Nanobody substitutions against a DUF427 domain-containing protein

A loop tryptophan, next to a proline, marked the modelled nanobody site on the target, a DUF427 domain-containing protein. Every structure and outcome here is a prediction, with no measurement of binding behind it.

Target sequence: MKAIWNDIVLAESDDTVVVEGNHYFPPESLNENYLQTSDHRTTCPWKGRAHYYDLVENGTRAENAAWYYPDPSDEASEIKDHVAFYTSQVEVTE

Starting nanobody: QWQLVESGGGLVQAGGSLRLSCTASGFTLSEYYAGWYRQTAGNEREWVAFISPEGNTYYADSVKGRFTISRDNAKNTVYLQMNSLKPEDTAVYYCATYKASDEPFDEEYLYWGQGTPVTVSS

Co-folded model of the target and the binder:
Amino acid sequence: MKAIWNDIVLAESDDTVVVEGNHYFPPESLNENYLQTSDHRTTCPWKGRAHYYDLVENGTRAENAAWYYPDPSDEASEIKDHVAFYTSQVEVTE
Amino acid sequence: QWQLVESGGGLVQAGGSLRLSCTASGFTLSEYYAGWYRQTAGNEREWVAFISPEGNTYYADSVKGRFTISRDNAKNTVYLQMNSLKPEDTAVYYCATYKASDEPFDEEYLYWGQGTPVTVSS
């Protein structure tokens, strides 16, 4: 699987976890040079509190276009720190 | 217009059982996460259970093994079977729904029913 934004490969892995139709990329597969932490948060009762990244390249920014669960519930422990992307802004493909 | 209508609440003794129903109109409930929250006076709504469009079920730790969520697509209805009820289960139970998507679940975008009160006497 690859996550591609603005012709940049943000992540590439054969070990993504699919939860609720979203591919969650292992943290070691991320190209962190293009990721910037956001203060945005959402809450899922069975996964936990989602944290967000902005995607940033040369003055181009996609706000809150990626999320992850740093402290997931036990049921979502397999996706701890894994990153998923909004497919409206990021191409997620094989 | 979308509606969620809960029923089945009431007074029950501890150790007893109730089945709550939530019937949707104006949309197809099985395309959505559907489930239950509950609220006691002076507190925030507490999540209880959800069922996904695919039929996967999720429960709060406080109700696991006692409550069962299920769905009847022909009736556009989700059920909560509550067994081994405790006084701590006393609350107003709200039906809630959330559209499945390629976005993270966000409780702020839940659509809510009106609630059905449940009282569990000791």

Numbering is sequential along each chain and follows no antibody scheme. All substitutions are in the binder, and target residues are labelled as such.

Initially, binder Y33 (CDR1), W47 (framework), and F50 and Y58 (CDR2) gathered around that tryptophan, target W46. Y33 also hydrogen-bonded to target E20, and framework K64 formed a salt bridge with target E75. CDR3 residues 102 to 107 covered target T42 to W46 and an aromatic patch of target Y52, W67 and Y86. This design was the first lead.

N56D/D106N performed about the same as the start in silico and was not kept. CDR2 position 56 had no lasting contact in either form, while neutralizing D106 removed its packing against target T42. Elsewhere, binder Y98 replaced Y33 in bonding to target E20, so gains may have offset losses.

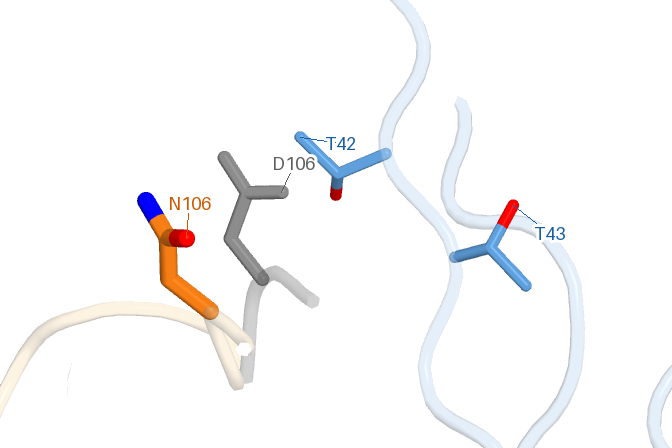
D106N beside target T42 and T43, with the old side chain gray, the new one orange and target residues blue. These views use one predicted model apiece and draw its polar contacts as dashes; the text counts only contacts that most of the models share.

F50D/E103Q was computed to be strongly unfavorable, and no reliable pose emerged. F50 had rested on target P45 and W46, and E103 on target Y86. A carboxylate probably suited the nonpolar rings of the loop poorly, although neither substitution was tested alone.

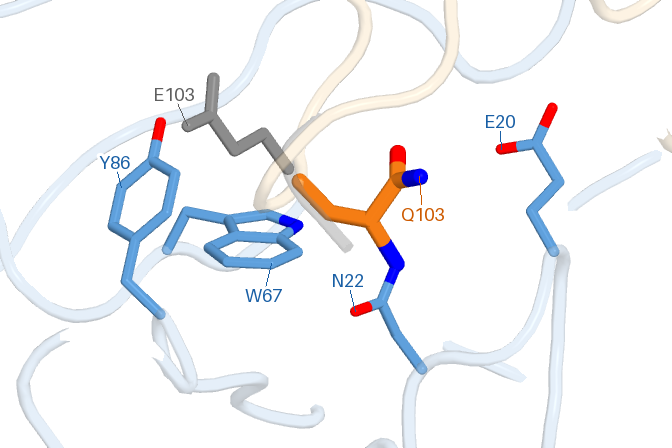
E103Q near target E20, N22, W67 and Y86.

D102P/P104A outperformed the start in silico and became the current lead. Position 102 exchanged a hydrogen bond to target T87 for a backbone bond to target N22. Within the aromatic patch, A104 packed only against target W67, but its backbone bonded to target Y69. Replacing proline frees a backbone NH, and the new bonds may have outweighed the loss of E107's hold on target T43 and P45.

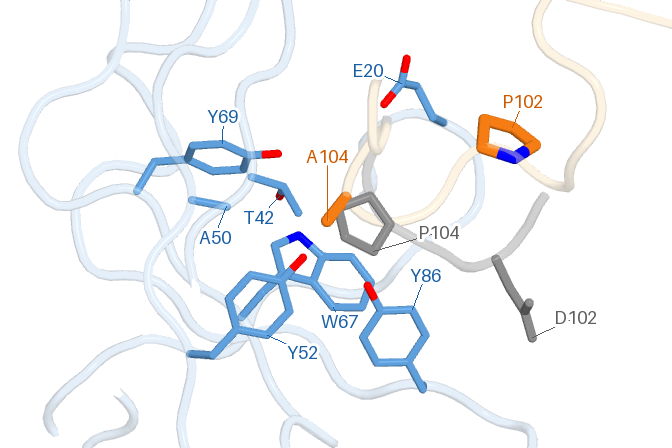
P104A and D102P with target Y52, W67, Y69 and Y86.

F50Y/F105R underperformed the current lead by a wide margin in silico. Both phenylalanines had touched target P45, with F105 also against target C44. The mutant could not be placed with confidence, perhaps because it brought a hydroxyl and a charge to a nonpolar surface.

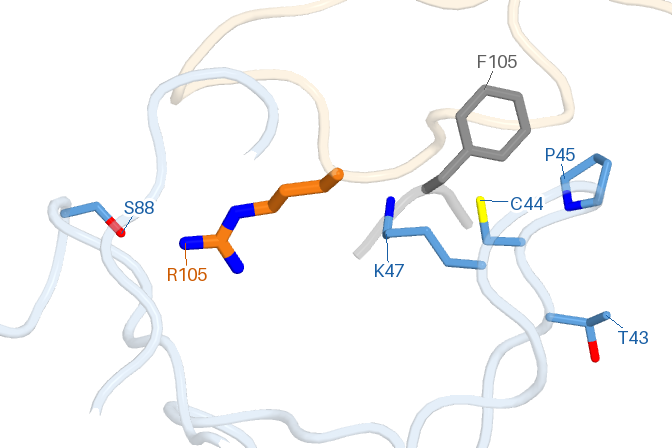
F105R laid onto the lead's pose, near target C44, P45 and K47.

For F50L/Y58I, the computed effect was highly unfavorable. F50 had met target P45, and Y58 had lain against target W46. The replacements were hydrophobic yet gave no dependable pose, suggesting that ring shape or reach mattered in CDR2.

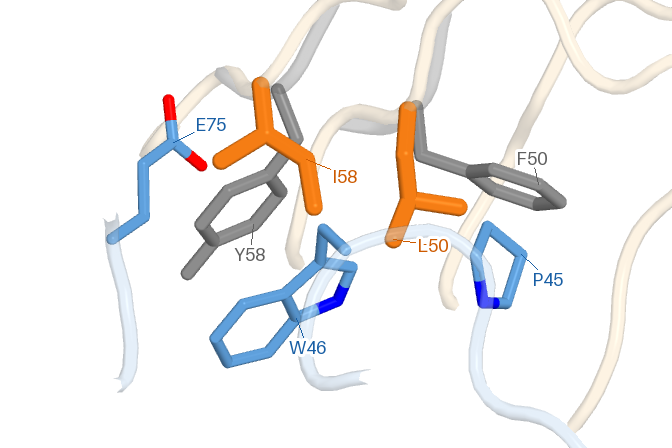
F50L and Y58I laid onto the lead's pose, beside target P45, W46 and E75.

Y58F/F105S fell far behind the current lead in silico, and its placement was uncertain. Position 58 kept the ring that had met target W46, whereas serine removed the ring covering target C44 and P45. The latter seemed the likelier cause, but the lost tyrosine hydroxyl could also have counted.

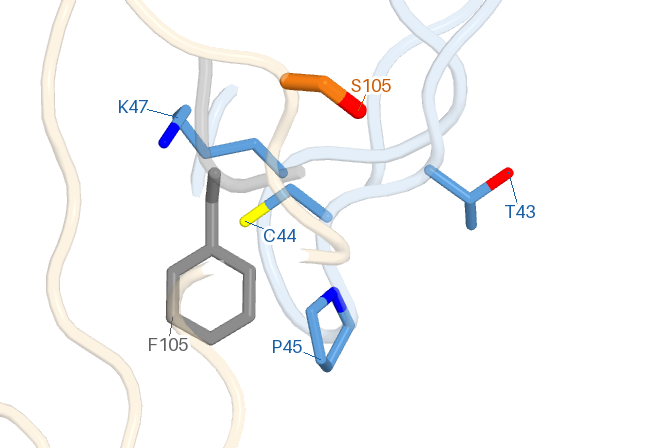
F105S superimposed on the lead's pose, with target T43, C44 and P45.

Y58V/F105L was computed to be markedly unfavorable, with no convincing complex. Smaller, branched side chains replaced the rings on target W46 and on target C44 and P45, and may have covered that stretch less well.

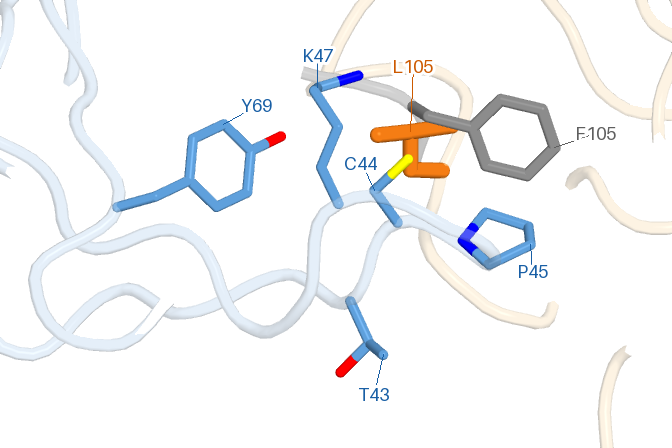
F105L near target C44, P45, K47 and Y69.

The mutant E103Y/F105K underperformed severely in silico and had no trustworthy pose. E103 had lain against target W67 and Y86, where tyrosine may have been too bulky. Lysine put a charge where F105 had made nonpolar contact with target C44 and P45.

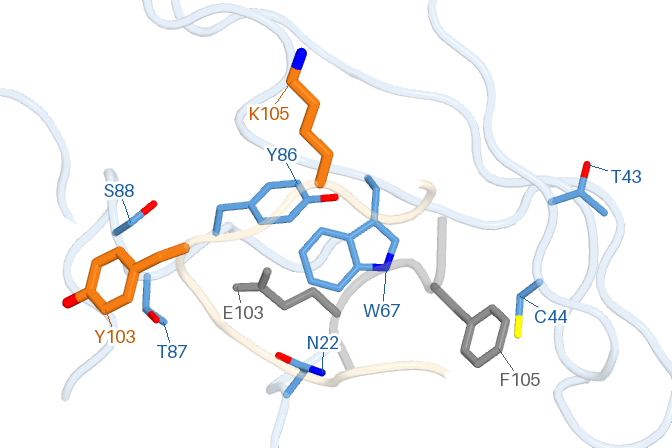
E103Y and F105K laid onto the lead's pose, near target C44, W67 and Y86.

With Y33I/Y58K, the prediction was strongly unfavorable. Isoleucine could not supply Y33's hydrogen bond to target E20, and lysine lacked the flat face that Y58 had offered target W46. Either loss might explain the absence of a settled pose.

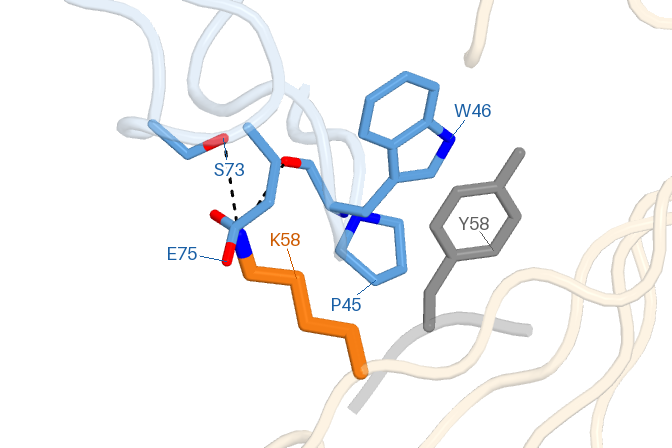
Y58K with target P45, W46, S73 and E75.

Y58L/E107L greatly underperformed the current lead in silico and left the binding mode unresolved. E107 had only grazed target T43, so suspicion fell more on removing the Y58 ring from target W46, though the two effects were not separated.

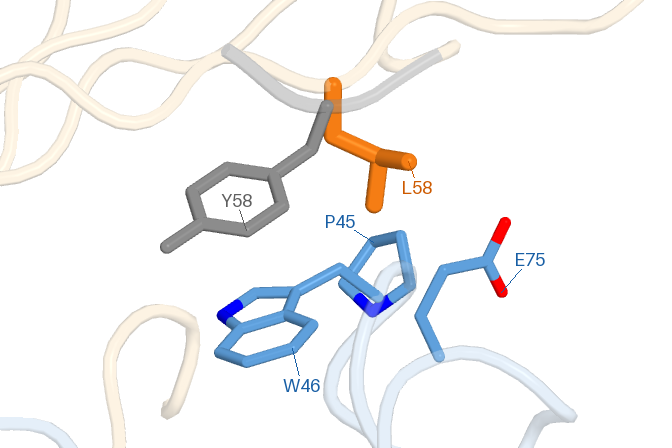
Y58L beside target P45, W46 and E75.

A104P/F105I was computed to be unfavorable. Proline recovered packing against target Y52 and Y86 but gave up the backbone bond to target Y69. I105 still reached target C44 but no longer target P45. Binder D61 also came close to target D74, a possible source of repulsion.

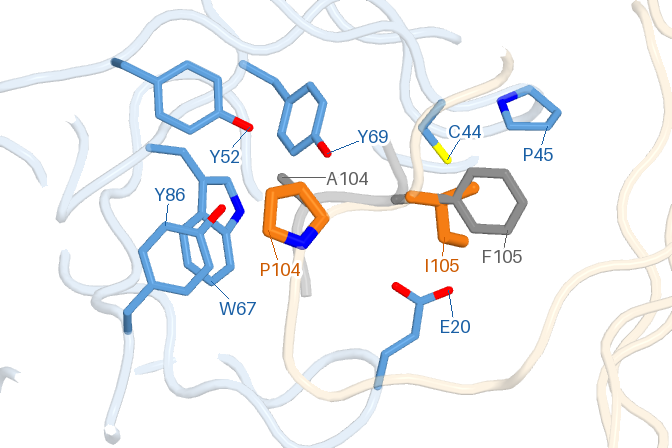
A104P and F105I with target C44, P45, Y52, W67 and Y86.

In silico, Y58W/F105Y underperformed heavily, yielding no reliable pose. Both positions stayed aromatic, so aromaticity alone appeared insufficient. The larger indole may have fitted poorly against target W46, or the added hydroxyl against target C44 and P45.

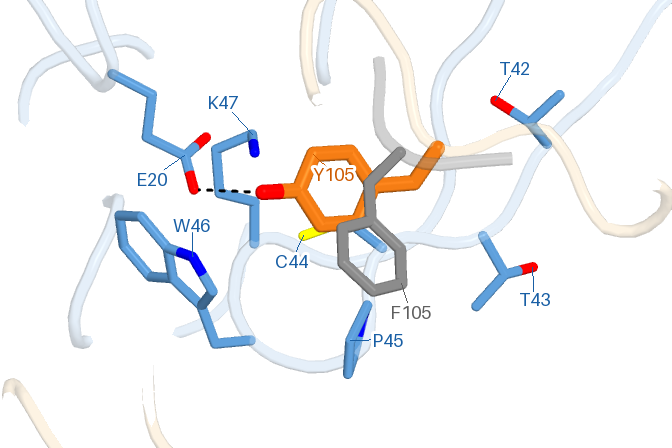
F105Y near target E20, C44, P45 and W46.

Y33E/F105L was computed to be very unfavorable, and the complex was poorly defined. Glutamate replaced a hydrogen-bond partner of target E20 with a like charge, which probably repelled it. Leucine also removed the ring from target C44 and P45.

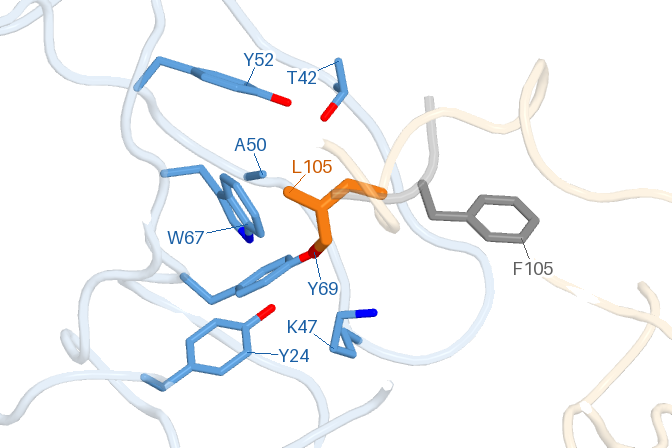
F105L with target T42, K47, Y52, W67 and Y69.

E103G/Y109E outperformed the current lead by a wide margin in silico, and both substitutions were carried forward. G103 only brushed target N22, W67 and Y86, but the A104 backbone bond moved from target Y69 to Y86, and E107 regained its backbone pairing with target T43. Glycine's flexibility may have let CDR3 settle more comfortably. CDR3 position 109 had no persistent contact before or after, so the contacts did not explain any contribution from it.

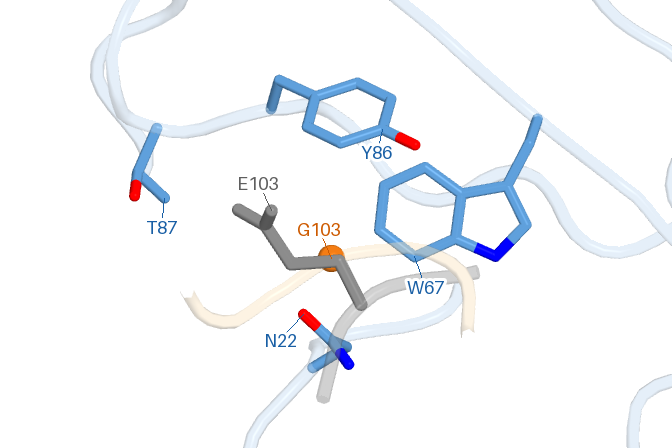
E103G beside target N22, W67, Y86 and T87.

Against this new lead, A104M/D106N was computed to be sharply unfavorable and gave no credible pose. A104 had sat against target W67 while bonding to target Y86, and D106 had touched target T42. Since D106N had appeared in a neutral mutant earlier, crowding by methionine seemed the likelier problem.

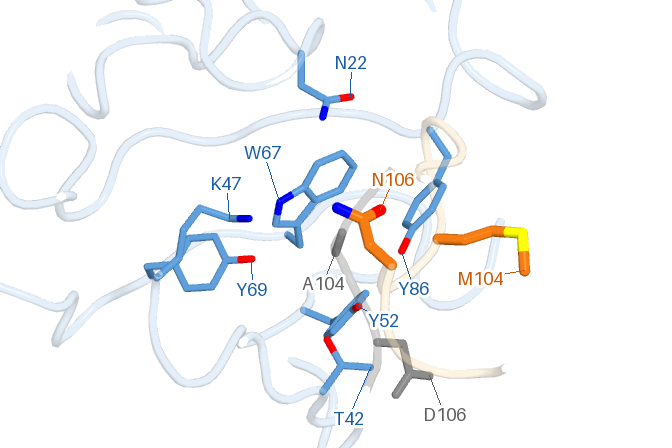
A104M and D106N laid onto the lead's pose, near target T42, W67 and Y86.

Y33E/F105Y underperformed drastically in silico, with no secure placement. In the current lead, Y33 bonded to target E20 and leaned on target W46, while F105 spanned target C44, P45 and W46. Charge repulsion and a poorly accommodated hydroxyl were both plausible causes.

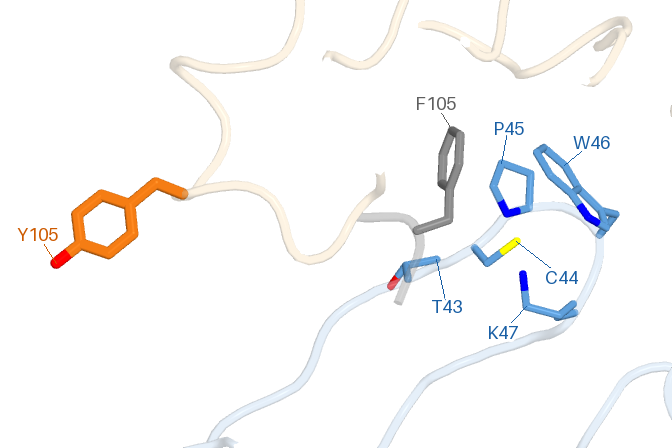
F105Y superimposed on the lead's pose, beside target C44, P45 and W46.

The computed result for F105Y/D106N was strongly unfavorable. N106 preserved the contact with target T42, but Y105 left target C44, P45 and W46 for target E20, and the A104 backbone bond reverted to target Y69. This suggested that a hydroxyl could draw the ring out of its nonpolar seat.

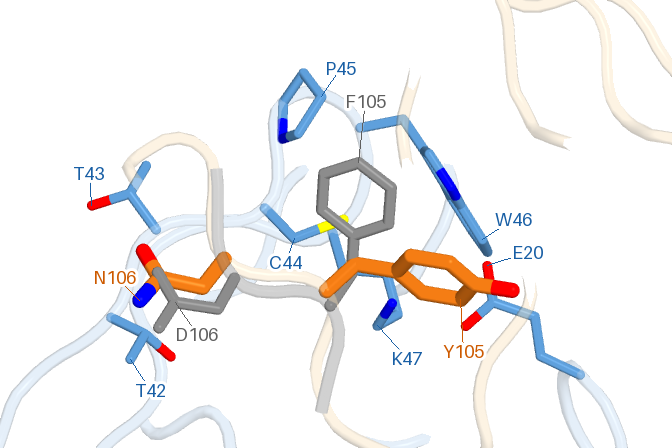
F105Y and D106N with target E20, T42, C44, P45 and W46.

Y58H/F105M underperformed the current lead in silico. H58 stayed on target W46 but hydrogen-bonded to target E75 instead of E20, and the K64 salt bridge disappeared. M105 held target C44 and P45, while both it and F50 lost target W46. Thinner coverage of the tryptophan may have contributed.

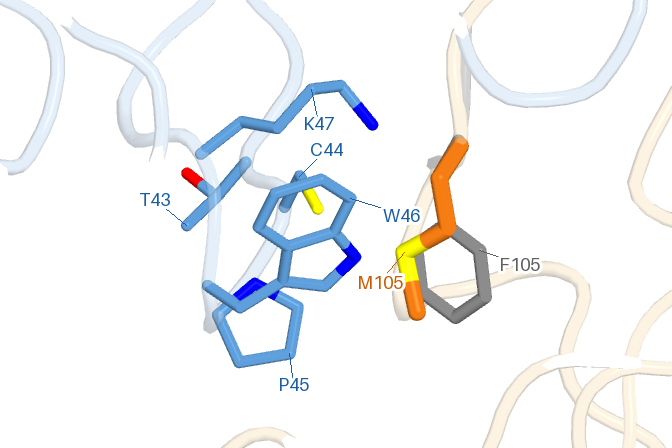
F105M near target T43, C44, P45 and W46.

A104P/F105G was computed to be highly unfavorable. P104 lay against target W67 and Y86 with backbone bonds to target K47 and Y69, but G105 merely skimmed target T42 to C44. F50 lost target W46, and the K64 salt bridge broke. The new contacts apparently could not make up for these losses and the missing phenyl ring.

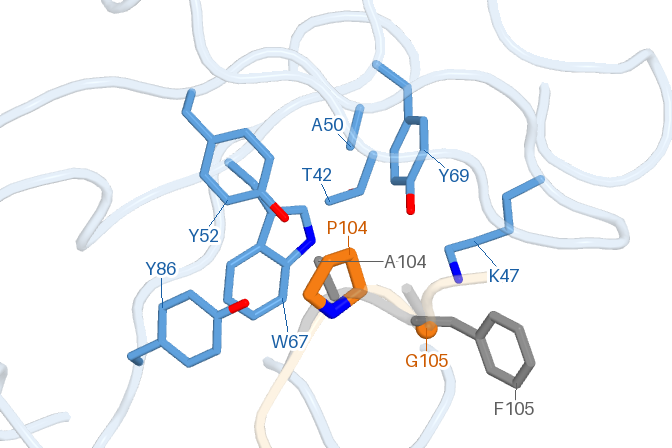
A104P and F105G with target T42, K47, W67, Y69 and Y86.

The best design overall was D102P/E103G/P104A/Y109E. It far outperformed the start in silico, and its interface was predicted with moderate confidence.

Final nanobody: QWQLVESGGGLVQAGGSLRLSCTASGFTLSEYYAGWYRQTAGNEREWVAFISPEGNTYYADSVKGRFTISRDNAKNTVYLQMNSLKPEDTAVYYCATYKASPGAFDEEELYWGQGTPVTVSS

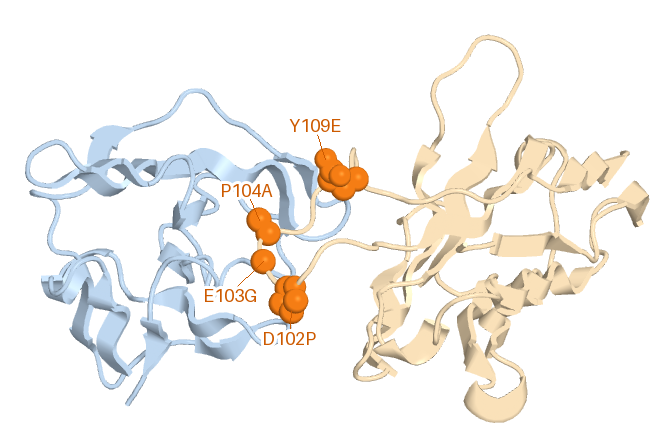
The whole final complex, with the target pale blue, the binder pale orange and side chains that differ from the start as orange spheres.

The predictions favored a binder that surrounds target W46 with the aromatic residues Y33, W47, F50, Y58 and F105, with W47 and F105 also covering target P45. Phenylalanine appeared best at 50 and 105, and tyrosine at 33 and 58, where it could hydrogen-bond to target E20. Every mutant that altered one of these four underperformed, although substitutions always came in pairs. W47 and K64, the salt-bridge partner of target E75, were never varied.

In CDR3, the models preferred proline, glycine and alanine at 102 to 104, accompanied by E109. This combination set A104 against target W67 and D106 against target T42, and allowed backbone bonds to target Y86 and T43. The predictions argued against bulk at 104, an acid at 33 facing target E20, and charged, more polar or smaller replacements for the rings around target C44, P45 and W46.